Interviewer: The target is the septum site-determining protein MinC from Limosilactobacillus.

Target sequence: MKLKDFLETDNFYTLTNSAKLLYLYLNAYKDKDNLVYCSKLIANMTSTTYKEFNELKDNNLIKFDEYSVPVEIVEGCN

Starting minibinder sequence: PSPNLLEAAEVFRRPVANGSAAWQKALRDMVDEFGGPKHRGDLIEVLEELLPIYKQELKEAKENGASSWLIAFYADVVDSLKYHIKRHKALQ

The two are predicted to dock like this:
């Protein structure tokens, strides 16, 4: 799915602003396999916590295990 | 360990002062190149040598009151090394 197409979805629109910011950062830092190994750094840069990571997980946008690396982005955006 | 793996690993023996994305990409590239059956044992050995270096850097960063950014960077590095060690040991 292209990032632009995802931004226009209800799934993205209904996220809190902090979760939107977190998701965009995670997408920007994902590797070729949709994995993010710098998740704690991104949380620091976005001032986000478990709350926003859980929001994304509950919406089936990411998979993670207590800020363990890697965070997997489901499907991913280009 | 193979000479090419030792050369690739040398970059990581000096803790990085810049860019987390560059560090993670370089680590991922080394793991991708040497993670197959031929080199997997040597890769695990190299990662296990790196892990205490970065654990010590994380510990010192916390003790010295380093920026939250630097602490987060080292925490991600430590967890990345642990993940790759665990994953490749499971593939042996």
């Amino acid at each position: 799915m292209k990032l632009k197409d995802f931004l226009e979805t209800d799934n993205f629109y209904t996220l809190t602003n902090s979760a939107k910011l977190l998701y965009l950062y995670l997408n920007a830092y994902k590797d070729k396999d949709n994995l993010v190994y710098c998740s704690k750094l991104i949380a620091n840069m976005t001032s986000t916590t478990y709350k926003e990571f859980n929001e994304l997980k509950d919406n089936n946008l990411i998979k993670f295990d207590e800020y363990s690396v890697p965070v997997e982005i489901v499907e991913g955006c280009n | 360990p193979s000479p090419n793996l030792l050369e690739a690993a040398e970059v990581f023996r000096r803790p990085v002062a810049n860019g987390s994305a560059a560090w993670q990409k370089a680590l991922r590239d080394m793991v991708d190149e040497f993670g197959g059956p031929k080199h997997r044992g040597d890769l695990i050995e190299v990662l296990e040598e790196l892990l205490p270096i970065y654990k010590q850097e994380l510990k010192e960063a916390k003790e010295n009151g380093a920026s939250s950014w630097l602490i987060a960077f080292y925490a991600d590095v430590v967890d990345s090394l642990k993940y790759h060690i665990k994953r490749h040991k499971a593939l042996q």

Designer: All the structures and binding outcomes discussed here come from a model, and none is a measurement.

Interviewer: The first mutant carries D79Y and S80P in the binder's helix 4. How does it fare?

Designer: It is predicted to bind far worse than the start, which stays in place. Binder Asp79 forms a salt bridge with target Lys40, while tyrosine gives that up to lie against target Tyr67 and Ser68. The proline touches target Tyr37 but lacks the backbone NH a helix relies on. Either edit could be responsible.

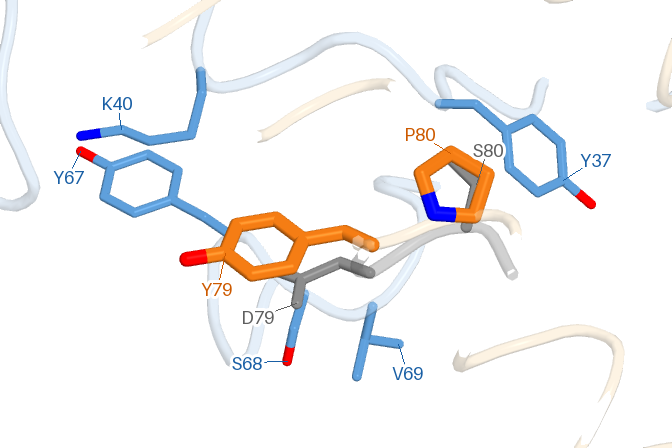
D79Y and S80P near target Tyr37, Lys40 and Tyr67, with old side chains gray, new ones orange and target residues blue. Only one of the repeated predictions is pictured each time, with dashes for its possible hydrogen bonds; the text goes by what most predictions agree on, which may be fewer bonds.

Interviewer: What about R28K in helix 2 with A75E in helix 4?

Designer: That ranks higher, so both edits carry forward. Lysine keeps the arginine's salt bridges to target Asp31 and Asp33 and adds contact with target Tyr37, although binder Gln24 loses its hydrogen bond to that residue's backbone. Glutamate touches target Lys40 as alanine does, and its negative charge may suit that neighbor. Their contributions can't be separated.

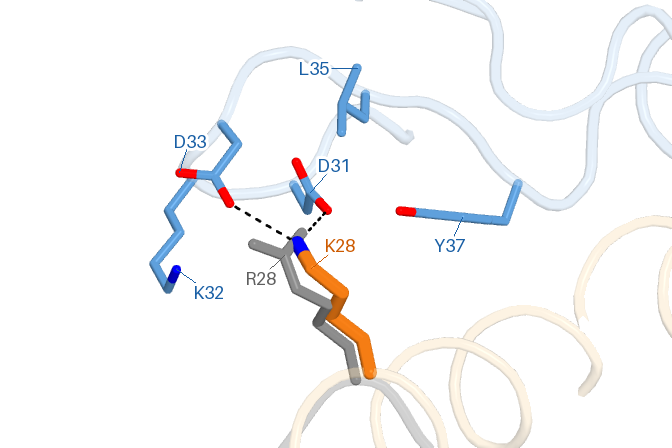
R28K beside target Asp31, Lys32, Asp33 and Tyr37.

Interviewer: And S68D with Y83L, both in helix 4?

Designer: This mutant scores far below the best design so far. Before the edits, binder Ser68 hydrogen-bonds to target Asn44, and binder Tyr83 rests on target Tyr37 and Pro70. Both contacts may suffer, but the model cannot place the mutant reliably.

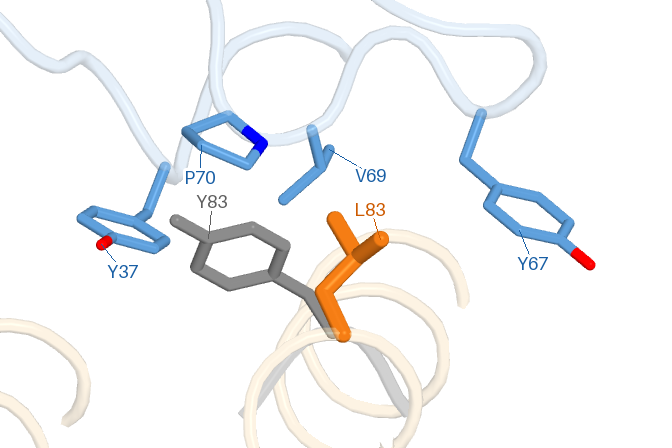
Y83L laid onto the earlier design's pose, near target Tyr37 and Pro70.

Interviewer: How do E75Y and D76W do in the middle of that helix?

Designer: They make binding far less likely, by the model, and leave no trustworthy pose. Binder Asp76 accepts hydrogen bonds from the backbone of target Lys40 and Leu41 and pairs with the lysine's charge. Tryptophan can do neither, a plausible cause, though the tyrosine also removes a negative charge nearby.

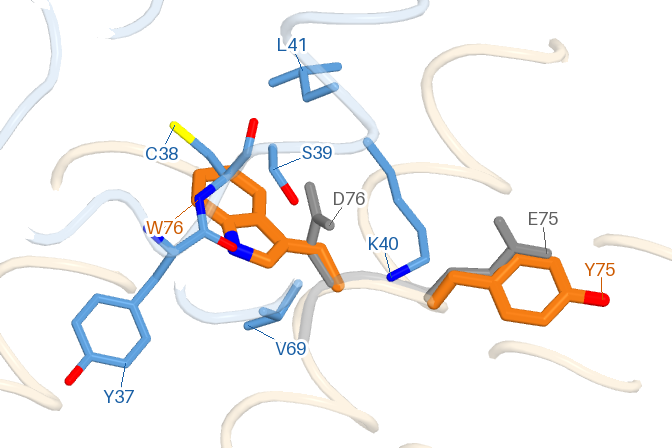
E75Y and D76W overlaid on the earlier pose, by target Cys38, Lys40 and Leu41.

Interviewer: What happens with P15A in helix 1 and A21M in helix 2?

Designer: The mutant is predicted to bind better and becomes the best design so far. Binder Ala21 reaches only target Tyr29, whereas the long, flexible methionine also covers Cys38 and Leu41. Nearby, binder Trp23 meets target Tyr37 and binder Gln24 hydrogen-bonds to the backbone of target Cys38, though binder Asp76 loses its salt bridge. Fuller hydrophobic packing may explain the gain, but P15A could contribute despite having no steady target contact.

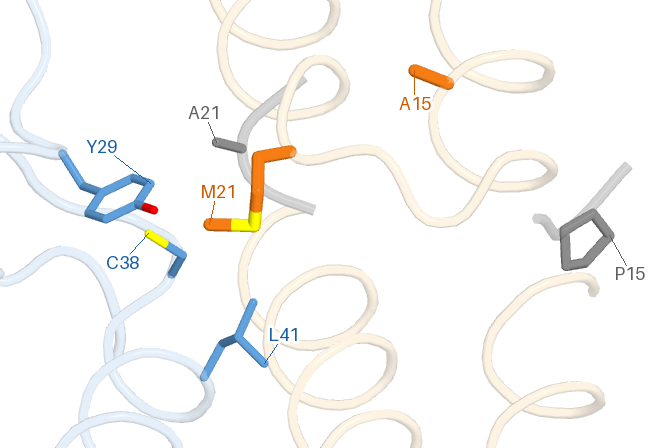
A21M and P15A, with target Tyr29, Cys38 and Leu41.

Interviewer: On that background, what do G35S in helix 2 and H84F in helix 4 do?

Designer: The ranking is about level, so neither is kept. Binder position 35 makes no lasting contact either way, and phenylalanine leans on target Tyr37 as histidine does, suggesting that either ring serves.

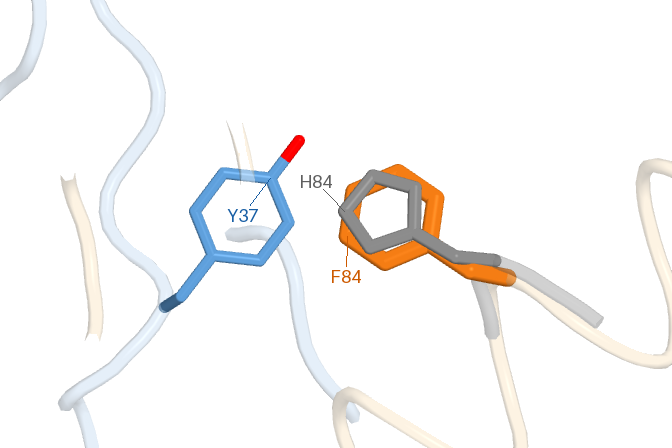
H84F next to target Tyr37.

Interviewer: Suppose the edits are S68Q and Y83Q.

Designer: Then the design ranks lower. Binder Gln68 only grazes target Asn44, without the serine's hydrogen bond, and binder Gln83 hardly reaches target Val69 and Pro70. A flexible polar chain is probably a poor substitute for the tyrosine's broad ring, though both losses may count.

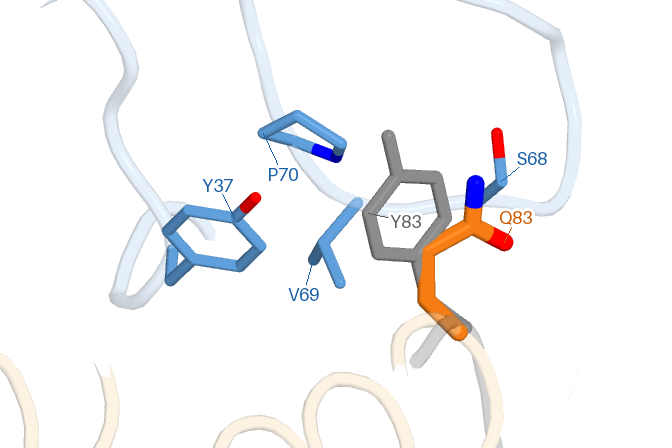
Y83Q among target Tyr37, Val69 and Pro70.

Interviewer: How about D76E with Y83L?

Designer: Predicted binding is far worse, with no dependable pose. Glutamate keeps the charge, but its extra carbon may misalign the hydrogen bonds to the target backbone. Since Y83L also appears in an earlier mutant that falls sharply, D76E can't take the blame alone.

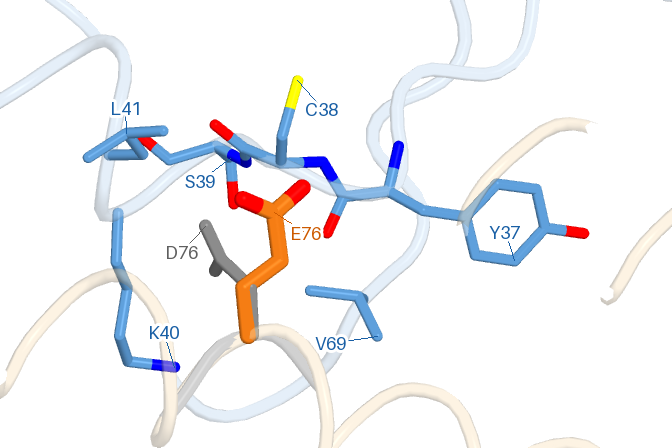
D76E placed on the earlier pose, beside target Ser39, Lys40 and Leu41.

Interviewer: What comes of K28E and S68H?

Designer: They score far below the best design so far. Binder Lys28 bridges to target Asp31 and Asp33, while glutamate loses both bridges and puts a negative charge beside Asp31, where repulsion is likely. The histidine also gives up the hydrogen bond to target Asn44.

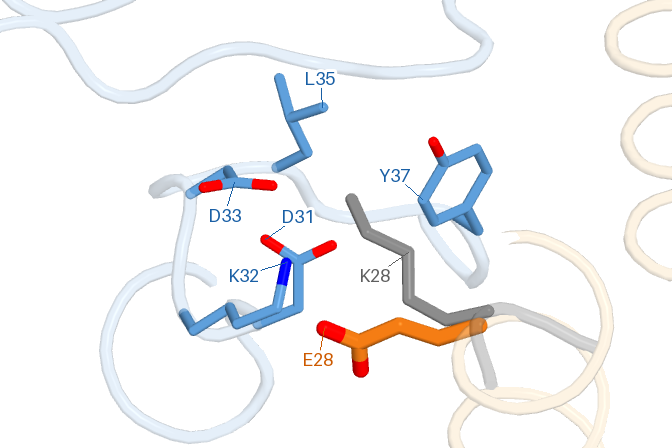
K28E with target Asp31, Lys32 and Asp33.

Interviewer: And M21F together with A72H in helix 4?

Designer: That pair is less likely to bind, by the model. Phenylalanine keeps the methionine's partners and adds target Met45. Histidine keeps the alanine's contacts with target Lys40 and Leu41 and adds Asn44. The contacts alone don't explain the drop, though rigid rings may fit these sites less comfortably.

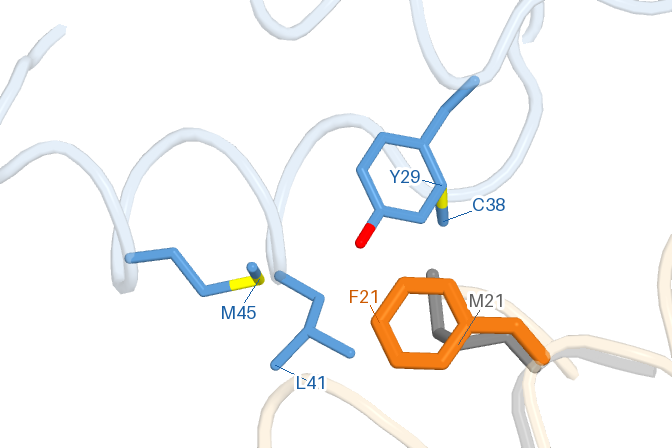
M21F near target Tyr29, Cys38, Leu41 and Met45.

Interviewer: Where does a mutant with W69L and D76A, both in helix 4, land?

Designer: It ranks far lower. Leucine still touches target Leu41, as the tryptophan does. Alanine, however, retains only contact with target Cys38 and loses the aspartate's backbone hydrogen bonds, while the salt bridge from binder Asp79 to target Lys40 also disappears. That points toward D76A without isolating it.

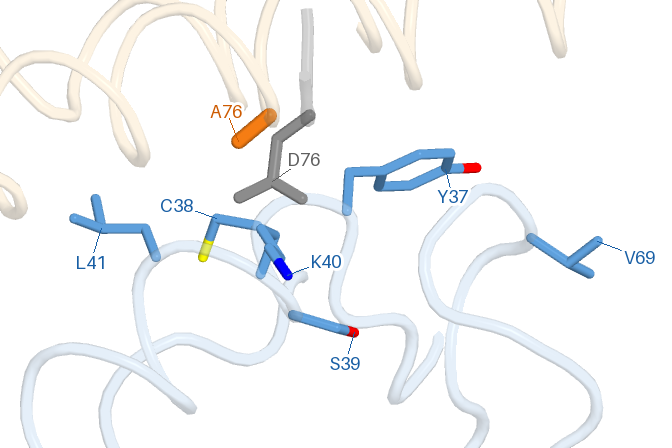
D76A beside target Cys38, Lys40 and Leu41.

Interviewer: What is the effect of A26E in helix 2 with S80T?

Designer: Predicted binding is essentially unchanged, and the edits are left behind. Neither residue at binder position 26 engages the target steadily. Threonine settles against target Tyr37, which the serine only brushes, with no evident benefit.

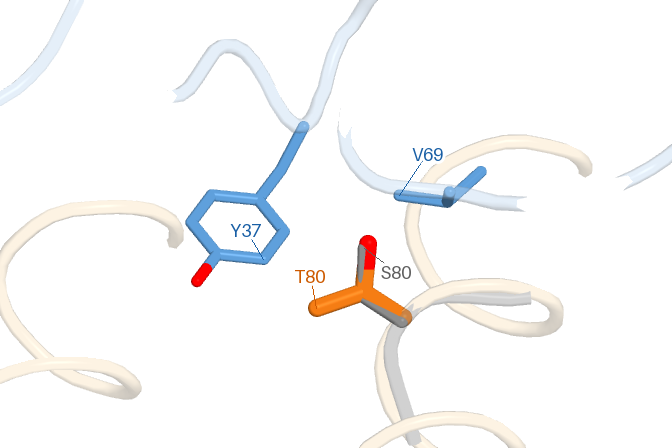
S80T with target Tyr37 and Val69.

Interviewer: What if K28R restores the arginine, alongside A72L?

Designer: The mutant is predicted to bind much worse. Arginine keeps the salt bridges to target Asp31 and Asp33, though it sits near the positive Lys32. Leucine extends to target Asn44, while binder Ser68 loses its hydrogen bond there and binder Glu75 loses touch with target Lys40. Bulk at binder position 72 may disturb its neighbors, and the arginine may add to the cost.

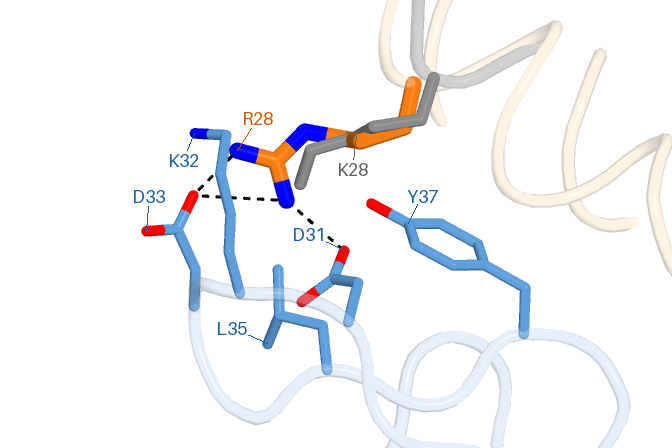
K28R near target Asp31, Lys32 and Asp33.

Interviewer: How does Q24A in helix 2 fare with W69Y?

Designer: It scores about even with the best design so far, which stays. Tyrosine preserves the contact with target Leu41. Alanine gives up the glutamine's packing on target Tyr37 and Cys38 and its backbone hydrogen bond, so those interactions appear dispensable here.

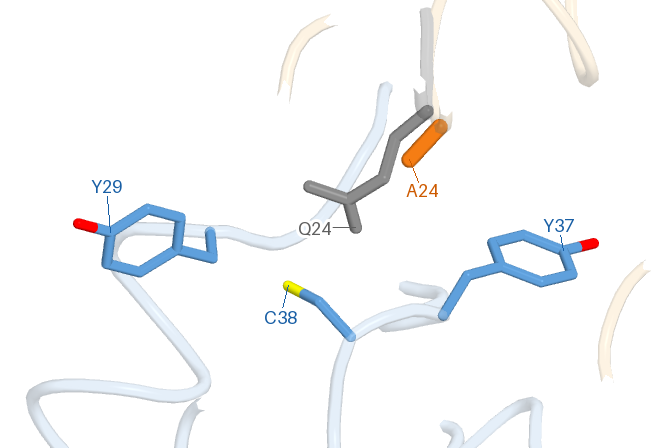
Q24A beside target Tyr29, Tyr37 and Cys38.

Interviewer: And Q24I with A72L?

Designer: This one ranks lower. Isoleucine lies against target Tyr37 and Cys38 without the hydrogen bond, and binder Trp23 loses its contact with that tyrosine. Leucine again reaches target Asn44, and again the bond from binder Ser68 disappears. The repetition suggests crowding at binder position 72.

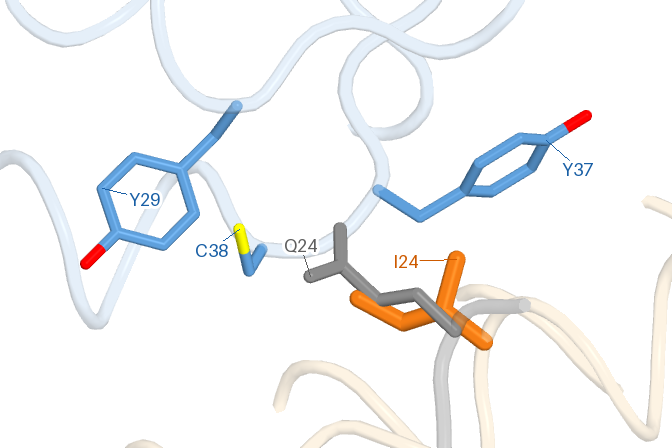
Q24I with target Tyr29, Tyr37 and Cys38.

Interviewer: What do the predictions say about E75M and Y83E?

Designer: Binding is far less likely, by the model, and the pose is uncertain. Methionine removes a negative charge beside target Lys40, and glutamate replaces the ring that covers target Tyr37 and Pro70. A carboxylate probably suits that largely nonpolar patch poorly.

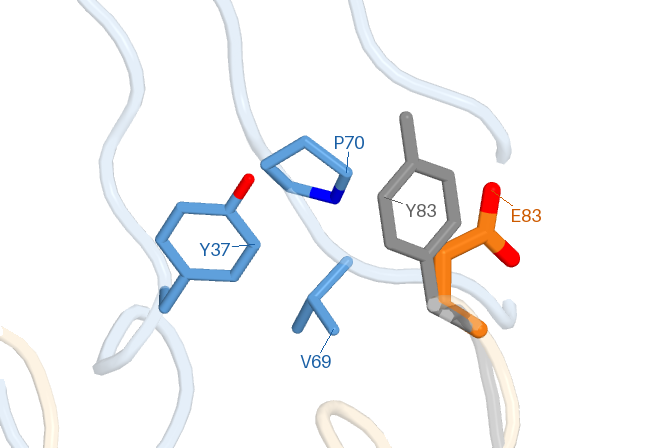
Y83E superimposed on the earlier pose, near target Tyr37, Val69 and Pro70.

Interviewer: Take S68V with Y83R. What happens?

Designer: It ranks far lower, and the model finds no convincing placement. Valine has no hydroxyl to offer target Asn44, and arginine, though large, may not reproduce the tyrosine's aromatic packing.

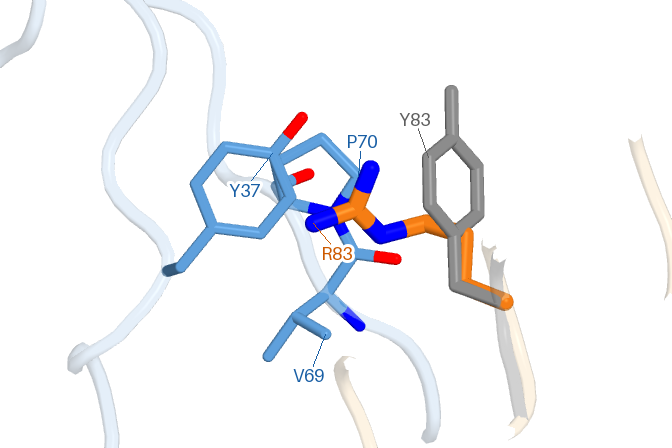
Y83R set onto the earlier pose, by target Tyr37, Val69 and Pro70.

Interviewer: What about M21I and D32I, both in helix 2?

Designer: The mutant ranks about the same and is not carried forward. Binder Ile21 touches only target Tyr29, and binder Ile32 gives up the salt bridge to target Lys32. The contacts don't explain why this costs so little, which cautions against crediting the methionine's reach alone for the earlier gain.

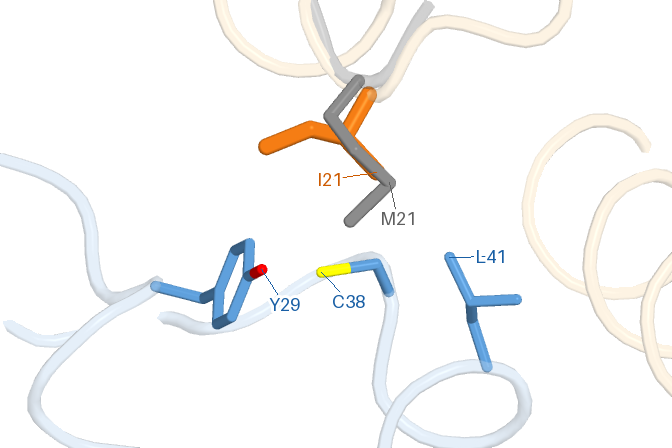
M21I near target Tyr29, Cys38 and Leu41.

Interviewer: How about D76K and D79E?

Designer: That mutant is predicted to bind far worse, with no reliable pose. Lysine brings a positive charge toward target Lys40 and cannot accept the backbone hydrogen bonds. That seems more disruptive than lengthening the acid at binder position 79, although the effects aren't separated.

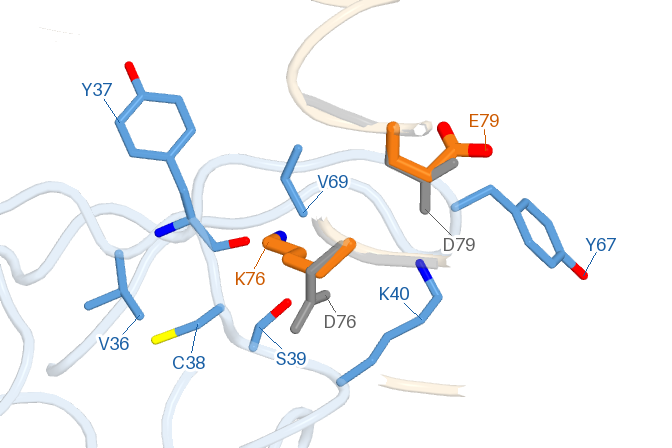
D76K and D79E laid onto the earlier pose, with target Cys38, Lys40 and Val69.

Interviewer: Which design comes out best overall?

Designer: The one carrying P15A, A21M, R28K and A75E. It ranks higher than the start, and its interface is predicted with confidence.

Final sequence: PSPNLLEAAEVFRRAVANGSMAWQKALKDMVDEFGGPKHRGDLIEVLEELLPIYKQELKEAKENGASSWLIAFYEDVVDSLKYHIKRHKALQ

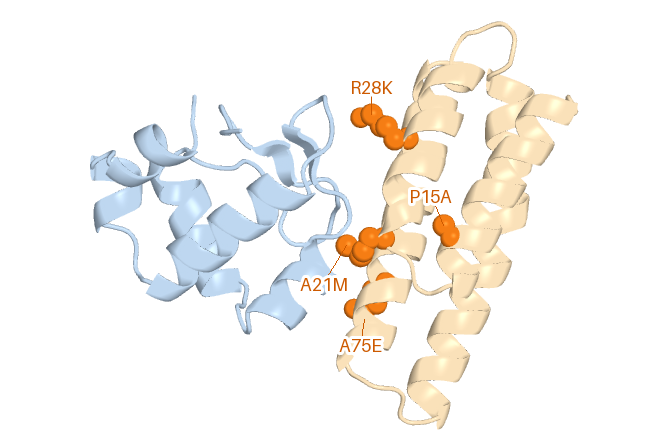
The whole final complex, with the target pale blue, the binder pale orange and side chains that differ from the start as orange spheres.

Interviewer: What does this target want from a binder?

Designer: Since the edits come in pairs, each preference is an inference. In binder helix 4, the predictions favor Asp76 against the backbone of target Lys40 and Leu41, and binder Tyr83 over target Tyr37 and Pro70. They also favor acids at binder positions 75 and 79 near target Lys40, and a small Ala72 that leaves binder Ser68 free to bond with target Asn44. In helix 2, they favor binder Lys28 facing target Asp31 and Asp33, and methionine or isoleucine at binder position 21 against target Tyr29.

Binder positions 24, 32, 69 and 84 tolerate at least some change. The predictions argue against replacing binder Asp76 or Tyr83, putting an acid at 28, adding bulk at 68 or 72, or introducing proline into helix 4.